A helical protein surface on which nonpolar side chains lie among charged and polar ones poses a chemical problem: a binder must cover the hydrocarbon without stranding charges away from water. The target here was a metal-sensitive transcriptional regulator from an Actinomycetota bacterium, or possibly one domain of it, and its partner was a helical minibinder of 82 residues.

Target sequence: MVFREPEVPPMQTSEETKKAQVNRLRRIEGQVRGLQRLIEDDNDCVDVLTQVSATTRALESFAIQLVEQHLQACVREASQDGVDPEAKVMEITAAIARLVRS

Starting binder: SEIKKKLEILKEAVEELMKKIEKAMEEIDKKIKKLESSKGKKDKEIKEEIFKLRIAKRKLRLKYRLFKIILKFIEILLKIAQ

A model of the two together, with the target as the first chain:
Amino acid sequence: MVFREPEVPPMQTSEETKKAQVNRLRRIEGQVRGLQRLIEDDNDCVDVLTQVSATTRALESFAIQLVEQHLQACVREASQDGVDPEAKVMEITAAIARLVRS
Amino acid sequence: SEIKKKLEILKEAVEELMKKIEKAMEEIDKKIKKLESSKGKKDKEIKEEIFKLRIAKRKLRLKYRLFKIILKFIEILLKIAQ
Repeated sequence: MVFREPEVPPMQTSEETKKAQVNRLRRIEGQVRGLQRLIEDDNDCVDVLTQVSATTRALESFAIQLVEQHLQACVREASQDGVDPEAKVMEITAAIARLVRS
Repeated sequence: SEIKKKLEILKEAVEELMKKIEKAMEEIDKKIKKLESSKGKKDKEIKEEIFKLRIAKRKLRLKYRLFKIILKFIEILLKIAQ
């Protein structure tokens, strides 16, 4: 007997996407905890700044992934019957504008 | 179609923004190179300016990466709209 995939219309559920996002943030939280230990252990400034840089890059990559996942959802919605593609273009533009301002 | 036309306008806007970012990053690189060539007169102020320029470039690079992803999805939407 073969386990059957869920028949939910979206091929990837929003719960699966949220779980992946939280797991990535947990890894970044671990990087911040590592910074705390470096400070507590009186590690060299260069080592601390190196870890700060790595943590910053991880957060930037997470933000990029968030935008990509949002755009994927917009593409899927735009492909559905009864959806106004013009409204989706405007939604994507609004999301871009918000991200650029932040 | 109407949606295809709007997507093409959005694509052109994103491409224009990416070109402006590329030019801005090139200008920052030129400024850093000029400051580094004056190392015979090194002081704290020159190092601080280079640091600020590197931060500004990093922010621009992040925006460039974002627009590159957006452009990718606009291309996908254009294929669907055909």

All structures and changes in binding were calculated, and none was checked by experiment. Every replacement was made in the binder, and each mutant was compared with the parent sequence, meaning the best design up to that point.

## Mutant 1: F51W

F51, in the binder's second helix, had no steady contact with the target. With F51W, predicted affinity was essentially unchanged, and the parent sequence was kept. The larger indole only grazed target L49, probably burying too little surface to matter.

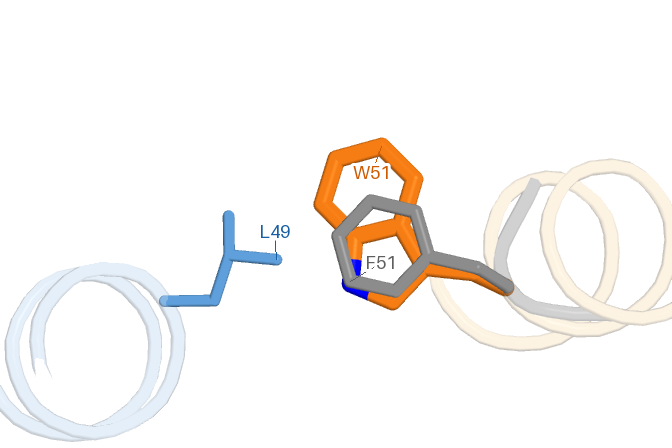
F51W beside target L49, with the old side chain in gray, the new one in orange and target residues in blue. These views use one predicted model apiece and draw its polar contacts as dashes; the description keeps to bonds found in a majority of the models.

## Mutant 2: L66E

L66, also in helix 2, rested against target I64 and V67. The replacement L66E was strongly disfavored by the calculation and was discarded. No reliable complex emerged. A carboxylate among these aliphatic side chains would probably lose its water without gaining a polar partner.

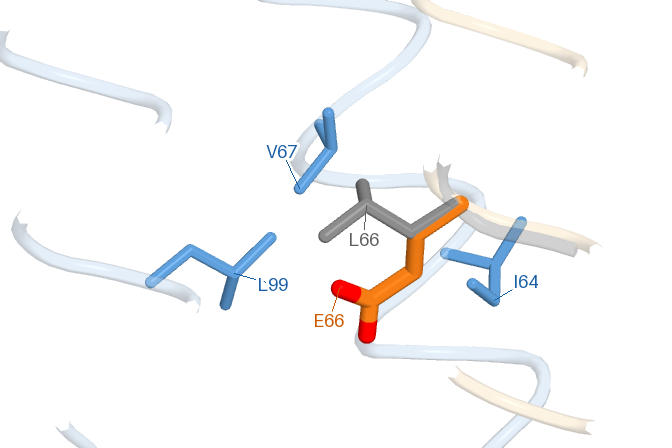
L66E with target I64, V67 and L99.

## Mutant 3: R58D

R58D reversed the charge of a helix 2 residue that formed a salt bridge with target E60 but also lay against the like-charged target R57. Predicted affinity held level, so arginine stayed. The aspartate packed against R57 and paired with its charge, apparently trading one salt bridge for another without net benefit.

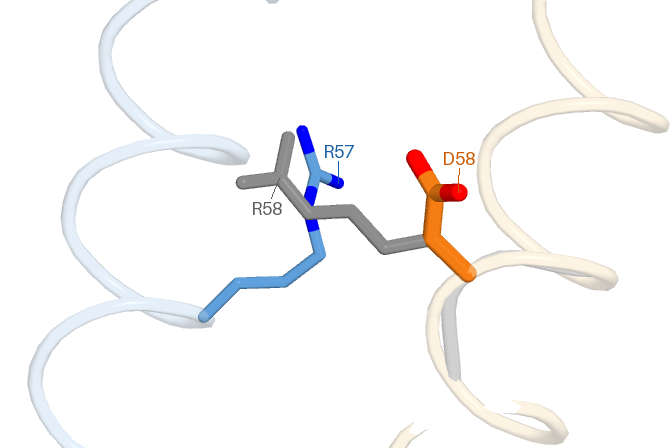
R58D next to target R57.

## Mutant 4: L66Y and F73N

L66Y altered the leucine on target I64 and V67, while F73N removed a helix 2 ring lying across target E68, L71, Q72 and V75. The mutant was predicted to bind more weakly and was set aside. It could not be placed on the target with confidence. Tyrosine may have crowded its site, or asparagine may have left nonpolar surface uncovered; the pairing did not separate these effects.

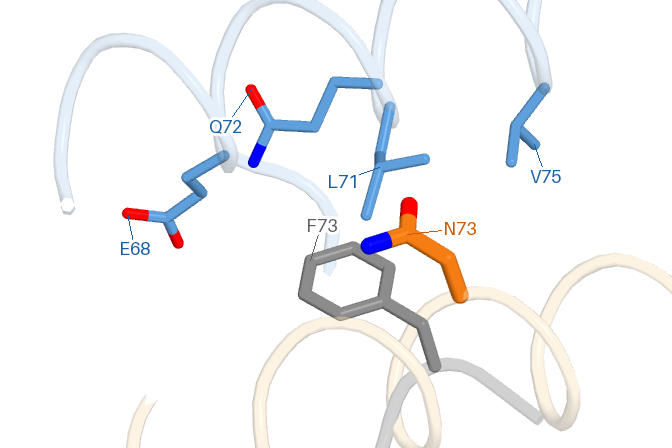
F73N with target E68, L71, Q72 and V75.

## Mutant 5: K44Q and L62F

Both replacements fell in helix 2, where K44 had no lasting target contact and L62 packed against target E60 and I64. Predicted affinity increased, and this mutant became the parent sequence. Q44 remained off the interface, and F62 met the same partners as the leucine. A broader ring could plausibly cover I64 and the methylenes of E60 more fully, although neither replacement was tested alone.

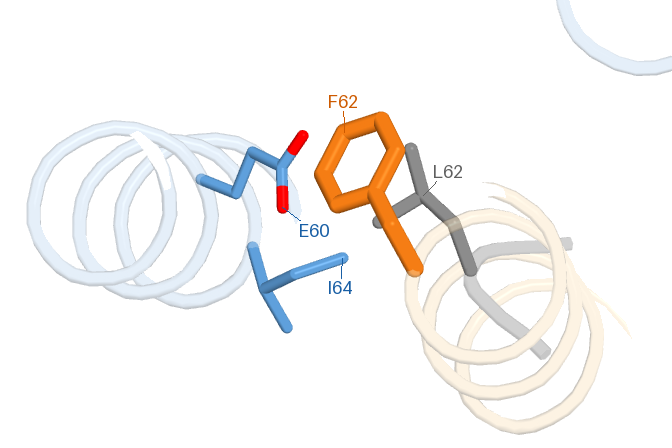
L62F against target E60 and I64.

## Mutant 6: L7F and F51S

In this parent sequence, L7 of helix 1 touched target T93, and F51 had settled against target L49. Combining L7F with F51S caused a large fall in predicted affinity, and neither was retained. The model gave no dependable binding arrangement. A rigid ring may have fitted poorly beside T93, serine may have given up useful packing, or both.

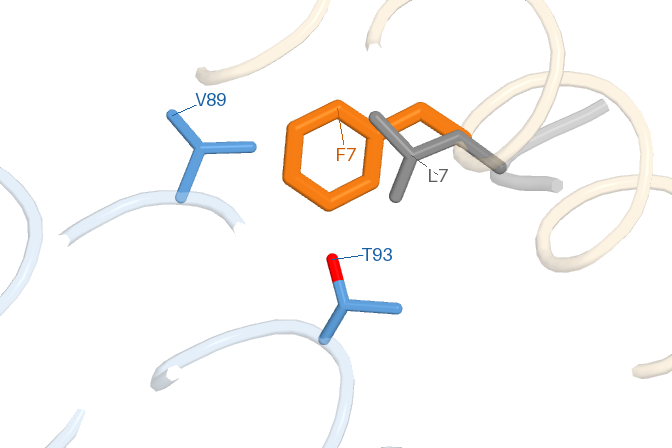
L7F near target V89 and T93.

## Mutant 7: R58Q

R58Q put a neutral amide in place of the arginine paired with target E60. The calculation favored this mutant, which became the new parent sequence. Q58 hydrogen-bonded to both the side chain and the backbone of target S53 and packed against R57. Between the opposite charges of R57 and E60, either arginine or aspartate would probably meet repulsion as well as attraction, whereas glutamine could make polar contacts without that cost.

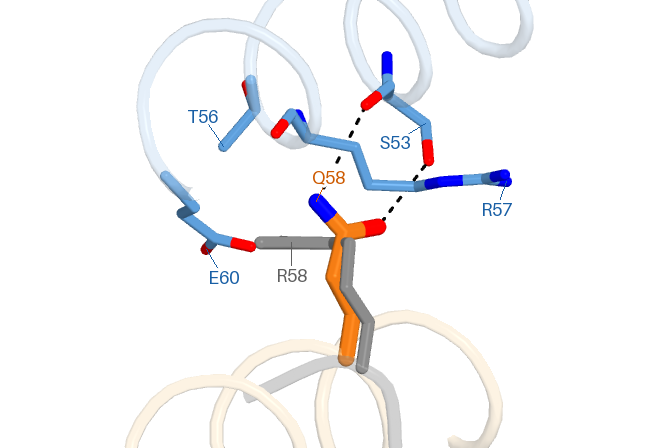
R58Q among target S53, T56, R57 and E60.

## Mutant 8: L10D

L10, in helix 1, lay on a nonpolar patch formed by target I96, A97 and V100. With L10D, predicted affinity decreased, and leucine was retained. The binder shifted, leaving D10 only brushing target M90. Binder I3, L7 and V14 lost their contacts with M90, T93 and V100, respectively, while helix 2 picked up others on I64, I96 and V100. The short, charged side chain seems to have dislodged helix 1 from its hydrophobic seat.

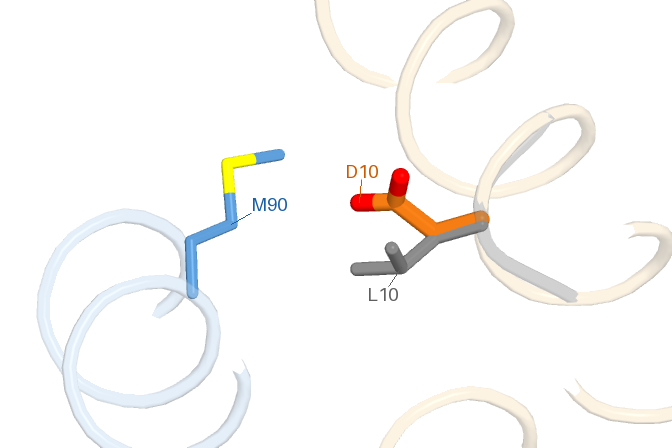
L10D with target M90.

## Mutant 9: L77K

L77, near the end of helix 2, packed against target V89 and I92. The L77K mutant was predicted to bind much more weakly and was dropped. No trustworthy complex was obtained. Lysine's methylenes can pack, but burying its ammonium group among these nonpolar residues was probably too costly.

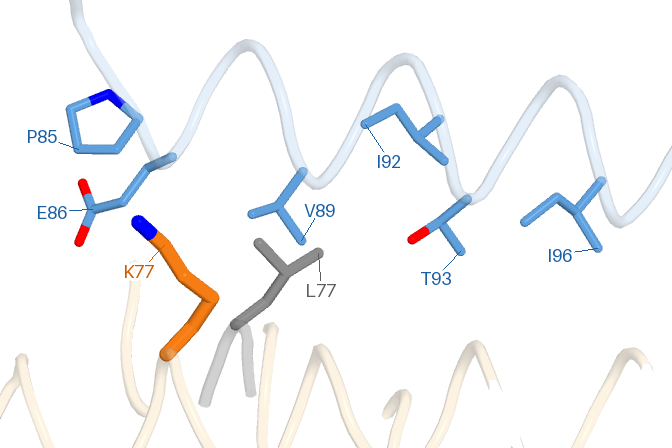
L77K with target P85, E86, V89, I92, T93 and I96.

## Mutant 10: L7W and R65K

L7W enlarged the residue on target T93, and R65K shortened a basic helix 2 side chain lying on target I64. Predicted affinity fell, so the parent sequence stood. K65 still touched I64, but W7 lay against target E86 instead of T93. Although binder I70 gained target I96, the helix 1 residues I3, L10 and V14 lost contacts with M90, A97 and V100. This pattern suggested that the indole displaced helix 1, without excluding a contribution from R65K.

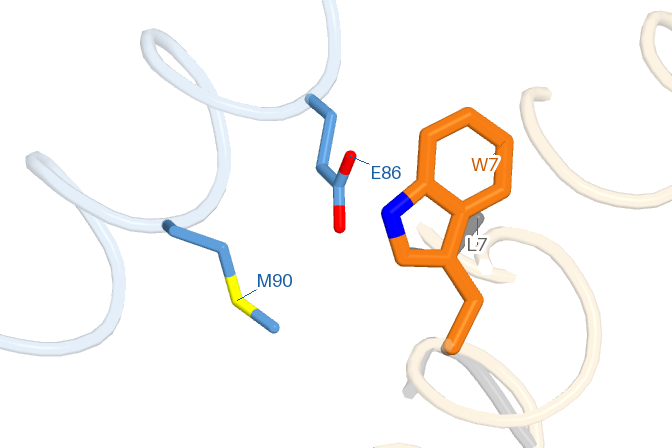
L7W beside target E86 and M90.

## Mutant 11: I70L and F73L

In helix 2, I70 contacted target L99 and V100, and F73 spanned target E68, L71, Q72 and V75. Replacing both with leucine was heavily disfavored by the calculation, and the mutant was abandoned. L70 now touched I96 and L99, L73 touched L71 and I96, and binder K72 lost its salt bridge with target E68. Both positions stayed hydrophobic, so shape was the likely problem, though the loss could not be assigned to either one.

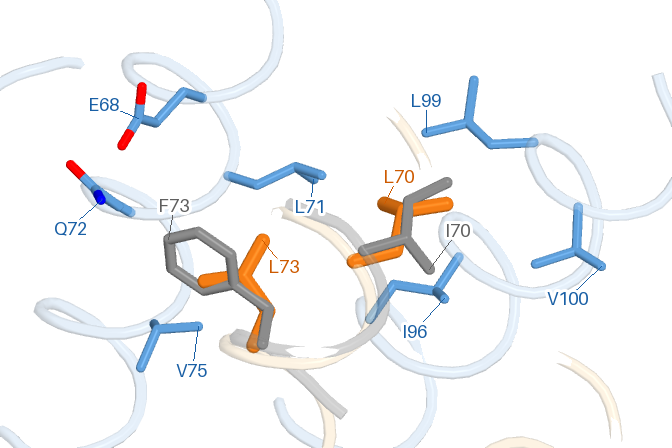
I70L and F73L with target E68, L71, Q72, V75, I96, L99 and V100.

## Mutant 12: F51L and I55V

These replacements trimmed F51, which lay on target L49, and its helix 2 neighbor I55, which just reached target S53. Predicted affinity was about the same, and the parent sequence was kept. L51 made glancing contact with target V46, L49 and T50, and V55 still skimmed S53. This edge of the interface appeared tolerant of smaller nonpolar groups.

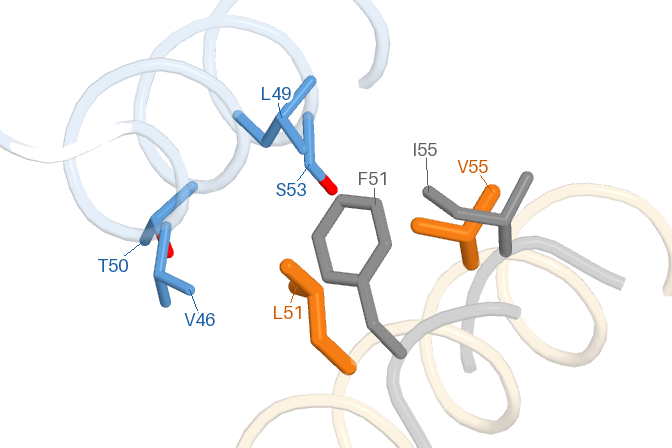
F51L and I55V near target V46, L49, T50 and S53.

## Mutant 13: L17M and F73E

L17M changed a helix 1 residue in light contact with target V100, and F73E replaced the ring on target E68, L71, Q72 and V75. The pair lowered predicted affinity and was not carried forward. M17 packed against V100, and binder I69 gained target I64. E73 kept L71, Q72 and V75 but lost E68. Charge repulsion from E68 and poorer nonpolar coverage may have outweighed the added packing, although F73E was not examined alone.

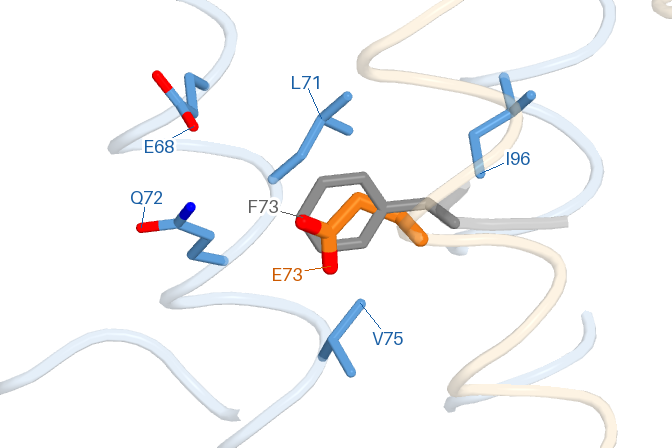
F73E with target E68, L71, Q72, V75 and I96.

## Mutant 14: Q58R and F73H

Q58R restored arginine where glutamine had engaged target S53 and R57, while F73H put a smaller, more polar ring at the site around target L71. This mutant was predicted to bind more weakly, and the parent sequence remained. R58 regained the E60 salt bridge and bonded to S53, though not to its backbone. H73 kept only L71 and Q72. Elsewhere, binder F51 left target L49, while I3 and L77 gained target V89 and V75. Arginine had already compared poorly with glutamine, so the histidine's share of the loss was uncertain.

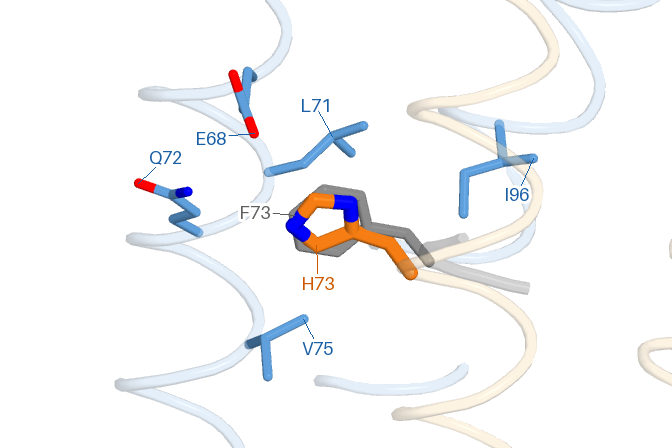
F73H with target E68, L71, Q72, V75 and I96.

## Mutant 15: I3A and I69V

I3A shortened a residue at the start of helix 1 that touched target M90, and I69V shortened one in helix 2 that touched target E68. Predicted affinity rose, and both replacements entered the parent sequence. Each kept its partner, and the backbone of A3 hydrogen-bonded to target E86. Binder E2 and K6 also reached M90, and I80 reached target V89. Less bulk may have let the helices settle closer, though the separate contributions were unresolved.

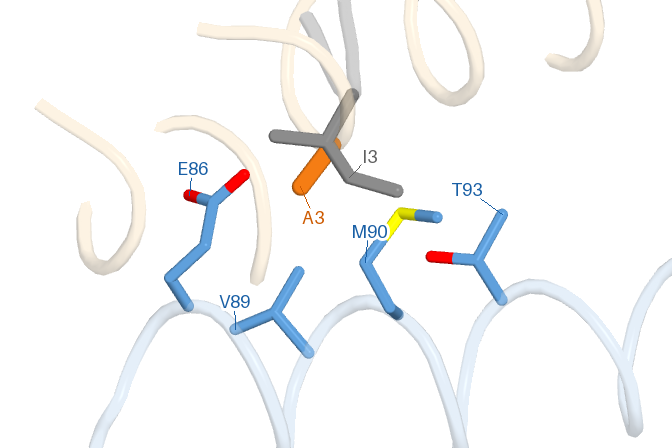
I3A near target E86, V89, M90 and T93.

## Mutant 16: F51W and I70V

F51W enlarged the ring on target L49, and I70V removed a methylene from the residue on target L99 and V100. The calculation showed no clear preference, so neither was adopted. W51 stayed on L49, V70 only brushed target I96, L99 and V100, and binder I74 lost I96. The thinner packing did not explain the level outcome.

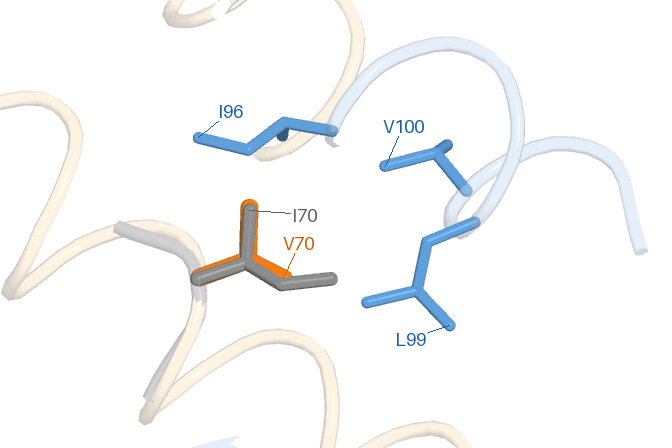
I70V with target I96, L99 and V100.

## Mutant 17: A13E and L77F

A13, in helix 1, made no steady target contact, whereas L77 lay on target V89 and I92. With A13E and L77F, the binder was predicted to bind more tightly, and this became the parent sequence. E13 packed against target R101 and formed a salt bridge with it. F77 kept the leucine's partners and added target C74, V75 and I96. Binder S1 also hydrogen-bonded to target E86, while L10 and I80 gained contact with target V100 and A78. A peripheral ion pair and a better-filled hydrophobic pocket were both plausible sources of the gain.

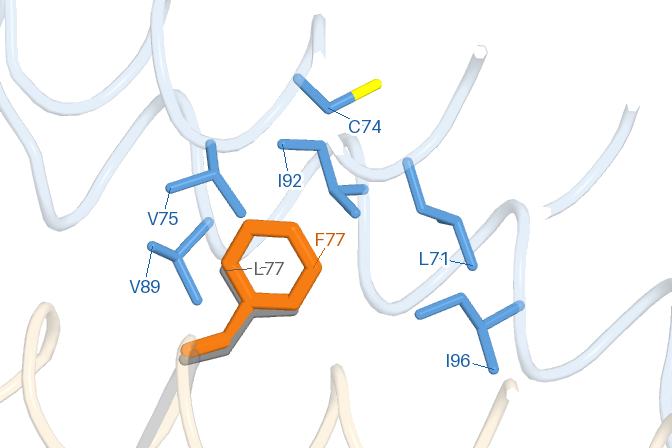
L77F among target L71, C74, V75, V89, I92 and I96.

## Mutant 18: A3G and L66W

A3 touched target M90 and bonded through its backbone to E86, and L66 rested on target V67. Predicted affinity decreased sharply with A3G and L66W, and both were rejected. The calculation found no convincing complex. Glycine may have loosened the start of helix 1, and tryptophan may have been too large for its site; either could account for the result.

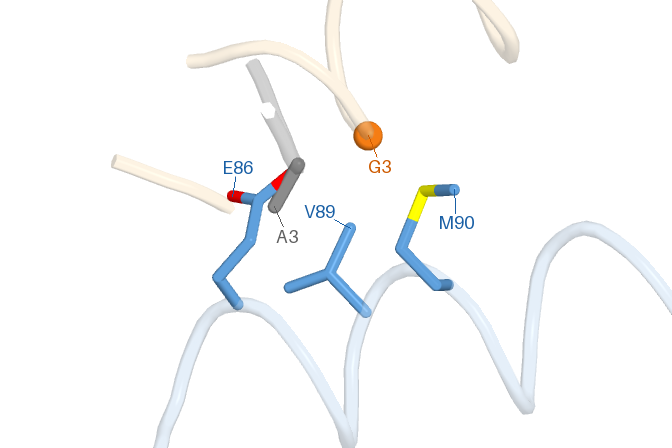
A3G near target E86, V89 and M90.

## Mutant 19: L17R and F51W

L17R introduced a charge where leucine grazed target V100, and F51W again enlarged the ring on target L49. Predicted affinity scarcely moved, and the parent sequence was retained. R17 hydrogen-bonded to the backbone of V100, and W51 stayed on L49, but binder L10 lost its contact with V100. The new bond may simply have offset the lost packing.

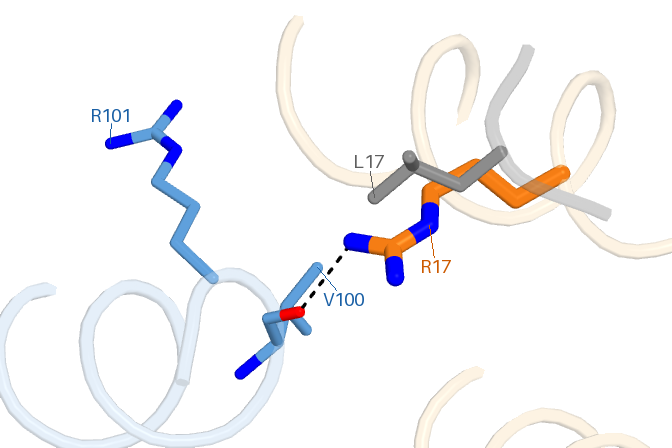
L17R beside target V100 and R101.

## The resulting design

The best design was mutant 17, which carried I3A, A13E, K44Q, R58Q, L62F, I69V and L77F. The calculation favored it by a wide margin over the starting binder and modeled its interface with confidence.

Final binder: SEAKKKLEILKEEVEELMKKIEKAMEEIDKKIKKLESSKGKKDQEIKEEIFKLRIAKQKLRFKYRLFKVILKFIEIFLKIAQ

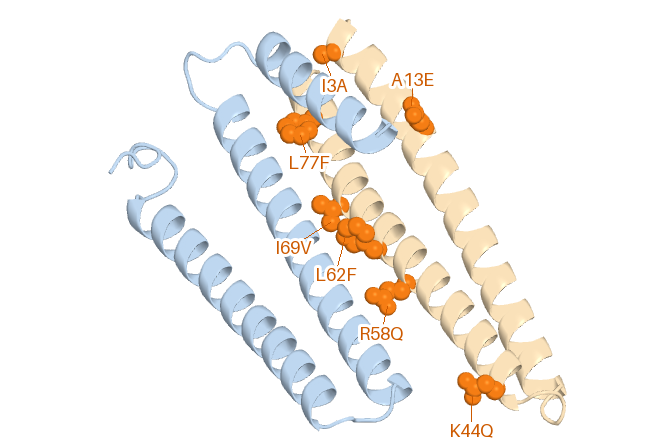
The final complex, with the target in pale blue, the binder in pale orange and side chains that differ from the start as orange spheres.

The predictions favored a closely fitted hydrophobic core. In helix 2, this meant F62 on target A63 and I64, L66 on V67, F67 and I70 around V100, F73 across L71 and V75, and F77 among C74, V75, V89, I92 and I96. Helix 1 supplied L7 on target T93, L10 on I96, A97 and V100, and a small A3 beside M90. Around the rim, the favored design placed neutral Q58 at target S53, acidic E13 at R101 and basic K72 at E68.

The clearest thing to avoid was charge at binder positions 10, 66 and 77, each disfavored on its own. Mutants with aromatic rings at 7 or 66, or without phenylalanine at 73, were also predicted to bind more weakly, though each carried a second replacement. Position 51 accepted leucine, phenylalanine or tryptophan with little predicted effect.